Interviewer: A phenylalanine sits on a strand in this binding site, with serines on the surrounding strands and glutamates on a nearby helix. The target is a DUF1292 domain-containing protein from Paenibacillaceae, and the binder is a nanobody.

The target sequence: MILLVEILEASMVYSKEDGHVGKVAFAVENHKQPYEIMLFSKKGKEWSYSLNFLNEPGGEEDIEAVEELLEDDDIYDQLIEAAKSKLQKEA

The starting nanobody: QLQLVESGGGLVQAGGSLRLSCTASGSTYMMGWFRQGPGKEREFVAVIIVSDGDTYYVDSVKGRFTISRDNAKNTLYLQMNSLKSEDTAVYYCAAAPSEKDPGLRYWGKGTRVTVSS

In silico complex, binder last:
């Protein structure tokens, strides 16, 4: 079976004012460039995200394809859990 | 197709303030600001969830920048105070049009902010 995503880097910061802000750099199989997802949640239960290319701009079709992959709860949760595993609280 | 138009960029001295605006041509679920400094990759600055007003910021701007939105004008703002030279960047407005498609995939052309010492 094909591994669809590969986590390259992950981080997360929590503060009382902002809640959780996560960042995951990842590669998608058969895509030319890696991506960056920002993850947002006040309480860590419901998450919103922004998706961009990590380095160089690419086609809108590639972003749309990854957005469709993220509709798969297993893939979406994998990215969220990668960021949560790196959680650092604001000092 | 959602269109975003930024304005308000310019040259400002360190310690100064500037307000950026972004008007959206249609409804939005989430809007935000990103920036790309010289020789750097694009970075997250701030985002607001339109329905409940929740906001999120990158650590480096906390206490200095405020994101807000005027729902009647469909306009996003970024109030930038206590500006530093490292805030120099092209600032981009981004939006997600609906809760069912929550990625910030629509982007403006950007507005340049230069902070001089």
């Amino acid at each position: 079976m094909i591994l669809l995503v590969e986590i390259l880097e992950a981080s997360m910061v929590y503060s009382k004012e902002d809640g959780h802000v996560g960042k995951v750099a990842f590669a998608v199989e058969n895509h030319k460039q890696p991506y960056e997802i920002m993850l947002f949640s006040k309480k860590g239960k419901e998450w919103s995200y922004s998706l961009n290319f990590l380095n160089e701009p690419g086609g809108e079709e590639d972003i749309e394809a990854v957005e469709e992959l993220l509709e798969d709860d297993d893939i979406y949760d994998q990215l969220i859990e990668a960021a949560k595993s790196k959680l650092q609280k604001e000092a | 197709q959602l269109q975003l138009v930024e304005s308000g960029g310019g040259l400002v001295q360190a310690g100064g303030s500037l307000r950026l605006s972004c008007t959206a041509s249609g409804s939005t679920y989430m809007m935000g600001w990103f920036r790309q400094g010289p020789g750097k990759e694009r970075e997250f600055v701030a985002v607001i969830i339109v329905s409940d007003g929740d906001t999120y910021y990158v650590d480096s701007v906390k206490g200095r920048f405020t994101i807000s939105r005027d729902n009647a004008k469909n306009t996003l703002y970024l109030q930038m105070n206590s500006l530093k030279s490292e805030d120099t960047a092209v600032y981009y407005c981004a939006a997600a049009p609906s809760e069912k498609d929550p990625g910030l995939r629509y982007w403006g052309k950007g507005t340049r902010v230069t902070v001089s010492s």

How do they meet?

Designer: That phenylalanine, target Phe40, touches binder Phe44, Val47 and Tyr56, while the nanobody's CDR3 loop lies against target Tyr49 and Ser50. Numbering is sequential along each chain, with no antibody scheme. Every structure here is modelled, and every verdict on binding is computed from a modelled interface rather than measured.

Interviewer: Binder Gly103 only grazes target Tyr49 and Glu67. Suppose we mutate glycine 103 to tyrosine. Would this be a poorer binder?

Designer: No, a far better one is predicted, and it becomes the baseline. Tyr103 rests against target Asn52, Phe53 and Ile63, and binder Pro102 and Leu104 gain backbone hydrogen bonds to target Leu51, though some contacts elsewhere go. The ring probably fills space that glycine leaves empty and settles the loop along the strand.

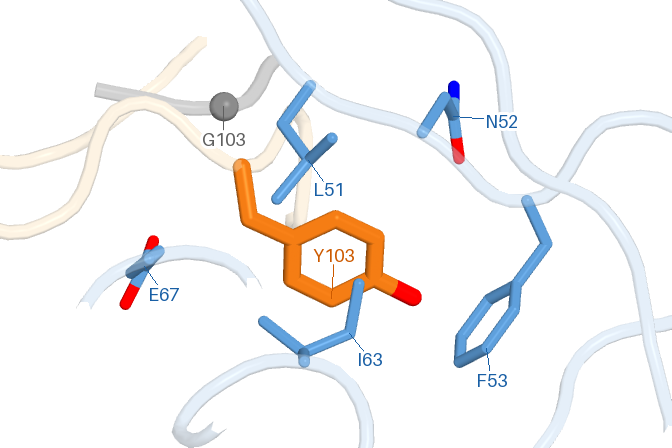
Glycine 103 to tyrosine, with the old binder laid onto the new pose, the old residue gray, the new one orange, and target Leu51, Asn52, Phe53, Ile63 and Glu67 blue. The close-ups each come from a single predicted structure, whose polar contacts are dashed; only those that persist from model to model count as bonds in the text.

Interviewer: Binder Thr55 hydrogen-bonds through its backbone to target Lys42. Which direction does binding move with threonine 55 to arginine?

Designer: Nowhere; the prediction stays about flat, so the baseline keeps threonine. Arginine makes the same bond, which presumably depends little on the side chain.

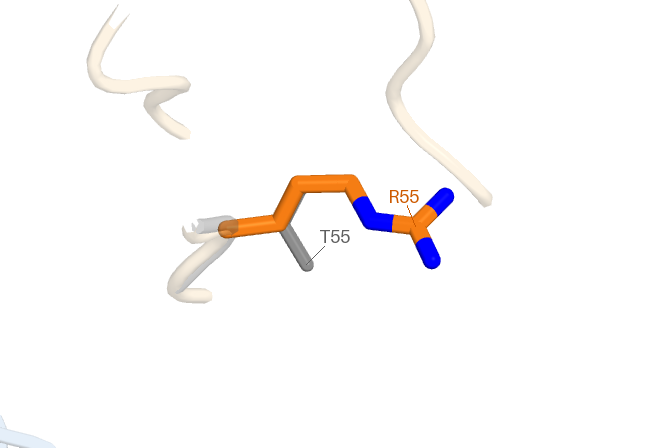
Threonine 55 to arginine, with no target residue close enough to draw.

Interviewer: Binder Tyr103 touches target Asn52, Phe53 and Ile63. I only have budget for designs that improve binding. Does tyrosine 103 to leucine qualify?

Designer: It doesn't; predicted binding falls sharply, and the nanobody can no longer be placed reliably. A hydrophobic side chain alone seems insufficient here, and the patch may need tyrosine's broad ring.

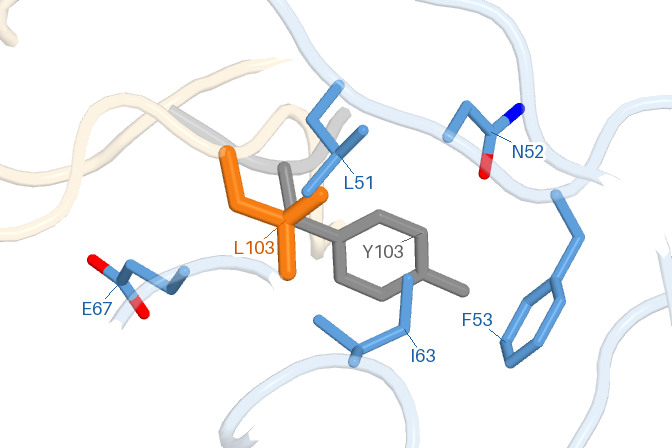
Tyrosine 103 to leucine, beside target Asn52, Phe53 and Ile63.

Interviewer: Binder Tyr56 lies against target Val21, Phe40, Ser41 and Lys42. Would tyrosine 56 to valine make a poorer binder?

Designer: Yes, a far poorer one in the prediction, with no dependable binding position. Valine is probably too short to span that surface.

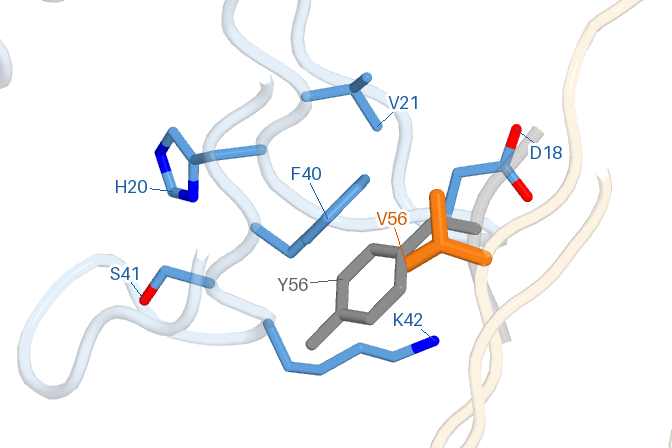
Tyrosine 56 to valine, beside target Val21, Phe40, Ser41 and Lys42.

Interviewer: Binder Lys100 just brushes target Glu67. Which way does binding go with lysine 100 to tyrosine?

Designer: It is predicted to stay about level, and lysine remains. The tyrosine finds no lasting partner, so an added ring seems to offer little without a surface to lie on.

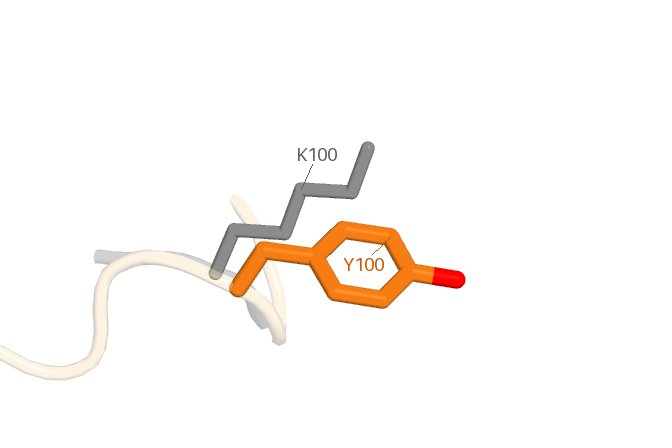
Lysine 100 to tyrosine, with no target residue near enough to show.

Interviewer: Binder Tyr29 has only a faint contact with target Ser48. Does tyrosine 29 to serine earn a place in my budget?

Designer: It doesn't; predicted binding goes down. Ser29 has no steady hold on the target, binder Tyr103 loses target Phe53, and binder Leu104 loses its backbone bond to target Leu51. Tyr29 may help support CDR3 indirectly.

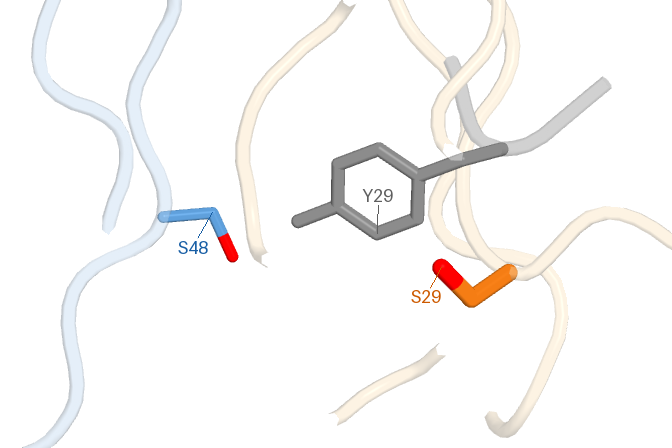
Tyrosine 29 to serine, near target Ser48.

Interviewer: Back to binder Tyr56, over target Val21, Phe40, Ser41 and Lys42. Suppose we change tyrosine 56 to leucine. Would binding suffer?

Designer: Yes, the predicted loss is large, and the model finds no convincing arrangement. Leucine reaches further than valine, but apparently cannot replace a flat aromatic face.

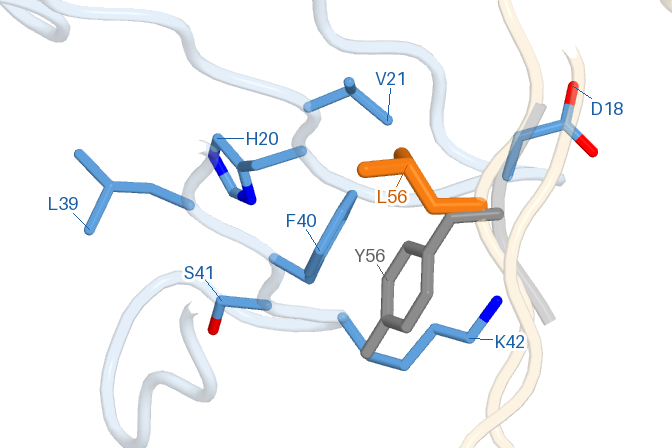
Tyrosine 56 to leucine, laid onto the earlier design's pose, with target Val21, Phe40, Ser41 and Lys42.

Interviewer: And against that same patch, where does tyrosine 56 to isoleucine take binding?

Designer: Steeply downward in the prediction, again with an uncertain placement. Valine, leucine and isoleucine all fall short, suggesting that the patch wants tyrosine's ring, its hydroxyl, or both.

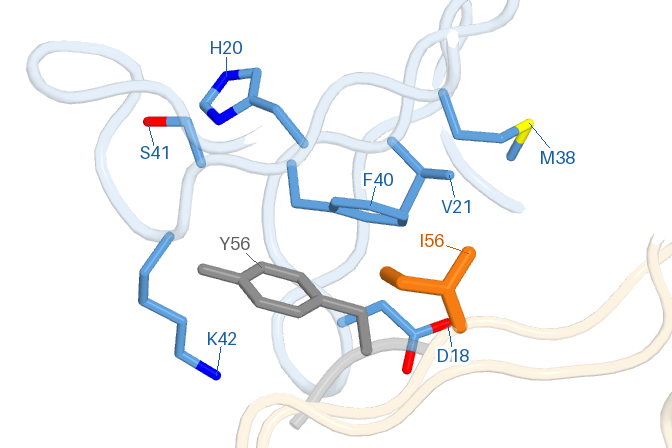
Tyrosine 56 to isoleucine, beside target Val21, Met38, Phe40 and Lys42.

Interviewer: Tyrosine 29 to phenylalanine removes just the hydroxyl from the binder residue that skims target Ser48. Does that qualify as an improvement?

Designer: It doesn't; computed binding drops. Phe29 still skims Ser48, and binder Asp59 now lies near target Glu90, a like charge. The hydroxyl may matter, since serine and phenylalanine both lose that far-reaching polar group, but the local contacts don't explain the drop.

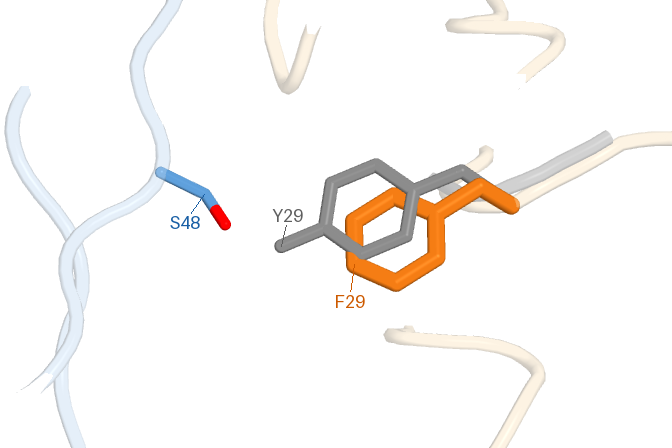
Tyrosine 29 to phenylalanine near target Ser48, with the old binder laid onto the new pose.

Interviewer: Binder Arg105 forms a salt bridge with target Glu60. Would arginine 105 to tyrosine leave a poorer binder?

Designer: Yes, a poorer one is expected. Tyr105 touches Glu60 and hydrogen-bonds to it, but the charge pairing is gone. Binder Tyr103 trades target Asn52 and Phe53 for Leu51, and binder Pro102 loses its backbone bond to that leucine. Both the lost charge and the shifted loop could contribute.

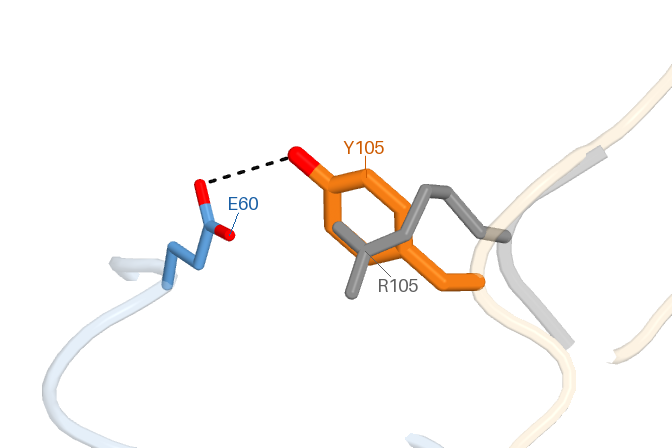
Arginine 105 to tyrosine, beside target Glu60.

Interviewer: Binder Asp101 sits close to target Glu67, and both are negative. Which direction does binding move with aspartate 101 to leucine?

Designer: Downward, by the prediction. Leu101 hardly reaches Glu67. Binder Tyr103 picks up that glutamate and binder Arg105 gains a salt bridge to target Glu64, but Tyr103 leaves target Asn52 and Phe53, and binder Pro102 loses its backbone bond. Disturbing the loop probably costs more than relieving the repulsion gains.

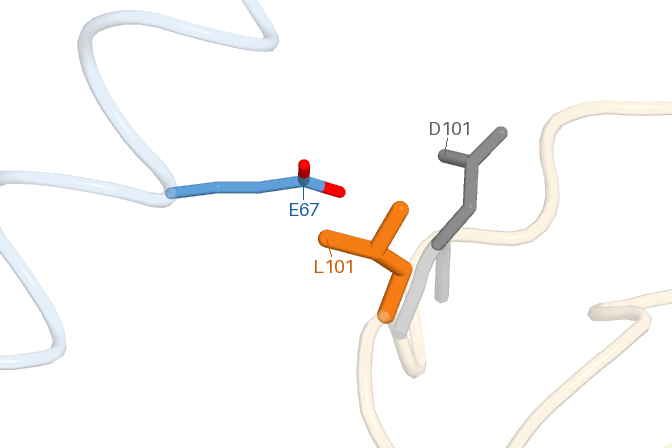
Aspartate 101 to leucine, beside target Glu67.

Interviewer: Take tyrosine 29 to serine together with tyrosine 56 to valine. The first binder tyrosine grazes target Ser48, and the second covers the Phe40 patch. Is the pair worth my budget?

Designer: It isn't; predicted binding falls a long way, with no trustworthy docking. Each mutation is unfavorable alone, and the valine by itself already brings a large loss.

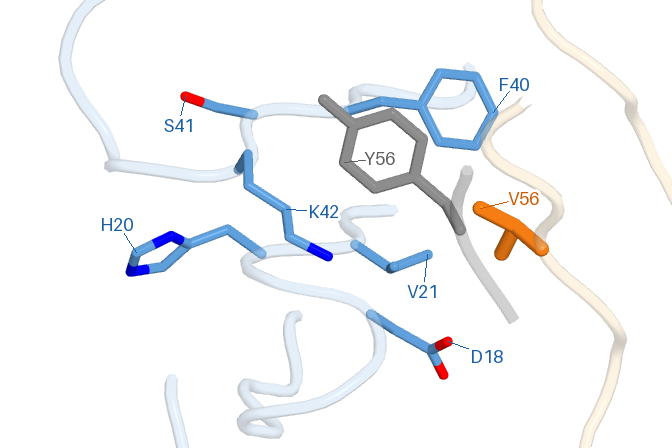
Tyrosine 56 to valine in the paired design, with target Val21, Phe40, Ser41 and Lys42.

Interviewer: Binder Leu104 rests on target Ser50 and bonds backbone to backbone with target Leu51. Suppose we make it leucine 104 to asparagine. A poorer binder?

Designer: Yes, far poorer as modelled, and its position on the target becomes doubtful. A small polar side chain probably cannot supply the packing that steadies the backbone pairing.

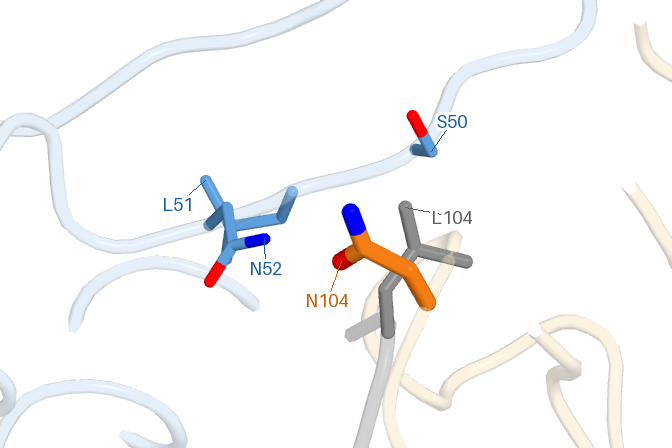
Leucine 104 to asparagine, laid onto the earlier design's pose, with target Ser50, Leu51 and Asn52.

Interviewer: From those same contacts with Ser50 and Leu51, which way does leucine 104 to isoleucine move binding?

Designer: Upward in the prediction, so the baseline now carries Tyr103 and Ile104. Isoleucine keeps leucine's contacts, while binder Tyr29 gains a hydrogen bond to the backbone of target Tyr49 and binder Ile49 meets target Ser48. Branching next to the backbone favors an extended shape, which may suit pairing with a strand.

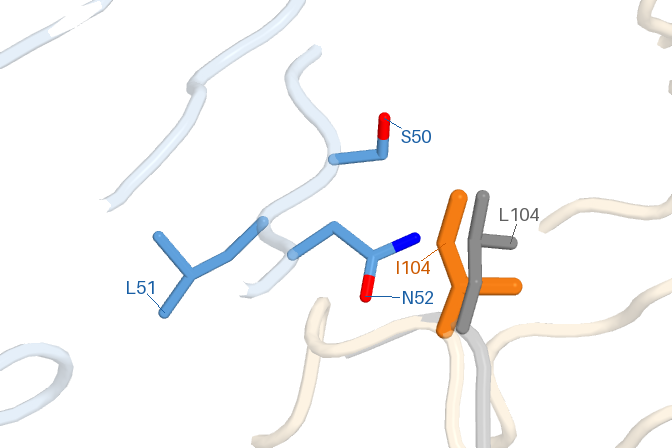
Leucine 104 to isoleucine, beside target Ser50, Leu51 and Asn52.

Interviewer: Binder Met30 nestles against target Phe40 and Ser50. If I pay only for gains, does methionine 30 to histidine qualify?

Designer: It doesn't; expected binding drops steeply, and no clear binding mode emerges. Methionine is flexible and nonpolar, and a rigid, more polar ring probably fits badly beside Phe40.

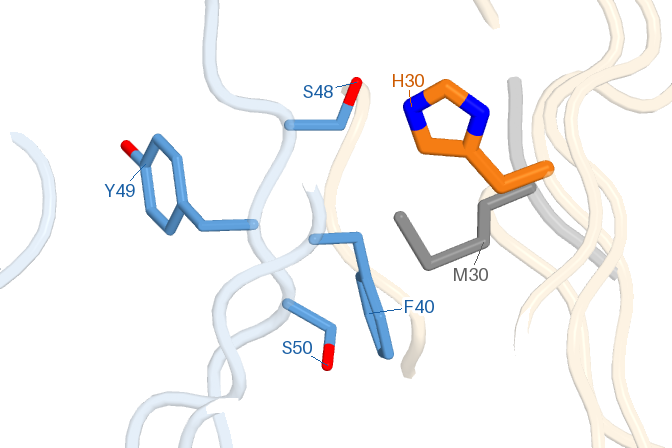
Methionine 30 to histidine, laid onto the earlier design's pose, with target Phe40, Ser48, Tyr49 and Ser50.

Interviewer: Binder Tyr29 bonds to the backbone of target Tyr49, and binder Val47 touches target Phe40. Would tyrosine 29 to asparagine plus valine 47 to leucine give a poorer binder?

Designer: Yes, a much poorer one is predicted, without a reliable placement. Asparagine may be too short for the bond, and leucine may crowd Phe40, but neither mutation appears alone, so the blame can't be divided.

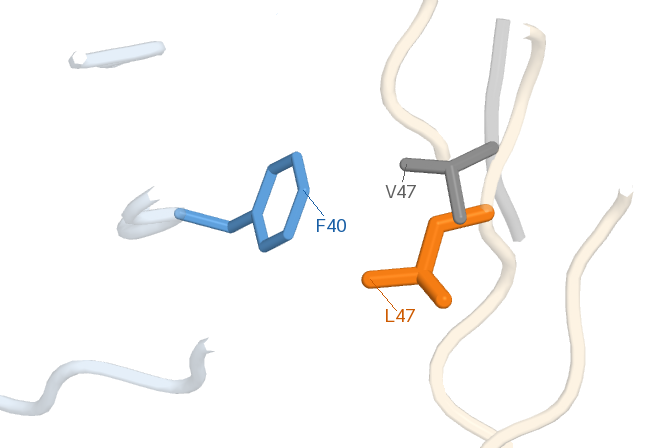
Valine 47 to leucine in the paired design, beside target Phe40.

Interviewer: Binder Asp101 still faces the like charge of target Glu67, and binder Ile104 holds target Ser50 and Leu51. Where does binding go with aspartate 101 to asparagine plus isoleucine 104 to tryptophan?

Designer: Upward, as predicted, and both mutations join the baseline. Asn101 touches Glu67 and hydrogen-bonds to it. Trp104 keeps the backbone bond, lies across target Ser50 and Asn52, and hydrogen-bonds to Ser50. Binder Tyr103 adds target Leu51, although the recently gained contacts of binder Tyr29 and Ile49 go, and binder Asp59 nears target Glu90. The amide plausibly turns repulsion into attraction while the indole covers more of the strand, but neither can be credited separately.

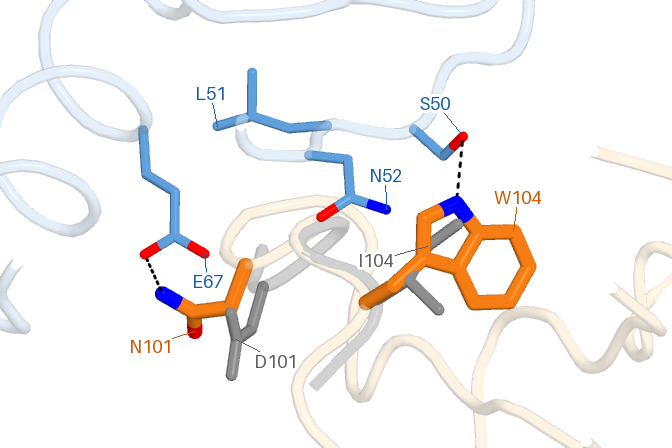
Aspartate 101 to asparagine and isoleucine 104 to tryptophan, with target Ser50, Leu51, Asn52 and Glu67.

Interviewer: Which design is best overall?

Designer: That one, carrying Asn101, Tyr103 and Trp104. It is predicted to bind far better than the starting nanobody, and its interface is modelled with confidence.

Its sequence: QLQLVESGGGLVQAGGSLRLSCTASGSTYMMGWFRQGPGKEREFVAVIIVSDGDTYYVDSVKGRFTISRDNAKNTLYLQMNSLKSEDTAVYYCAAAPSEKNPYWRYWGKGTRVTVSS

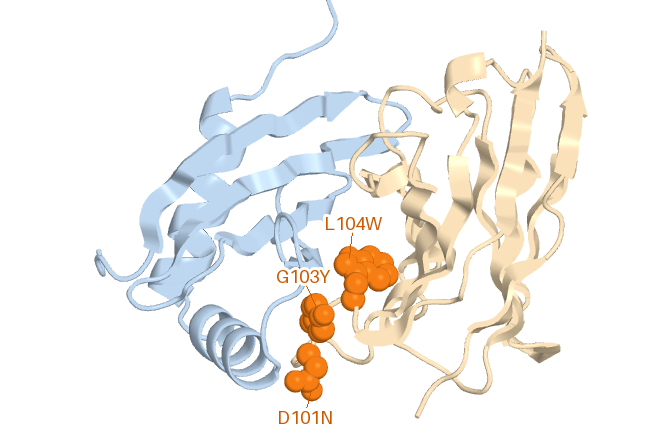
The whole final complex, with the target pale blue, the binder pale orange, and the side chains that differ from the start as orange spheres.

Interviewer: So what does this target want from a binder?

Designer: The predictions favor tyrosine anchors at binder position 56, over target Val21 and Phe40, and at 103, against target Asn52, Phe53 and Ile63. They favor a CDR3 backbone paired with target Leu51 through positions 102 and 104, with a substantial, mostly nonpolar side chain at 104. Isoleucine does well there, and tryptophan does better when accompanied by a neutral, polar asparagine at 101, facing target Glu67.

They also favor keeping the binder's flexible Met30 beside target Phe40, its positive Arg105 opposite target Glu60, and Tyr29, whose role is less clear. Binder Phe44 and Val47 complete the nonpolar cover of Phe40, while the mutations at 55 and 100 make little difference. The changes to avoid, by these predictions, are aliphatic replacements for either anchor, histidine at 30, asparagine at 104, and mutations such as leucine at 101 that loosen the loop's hold on the strand.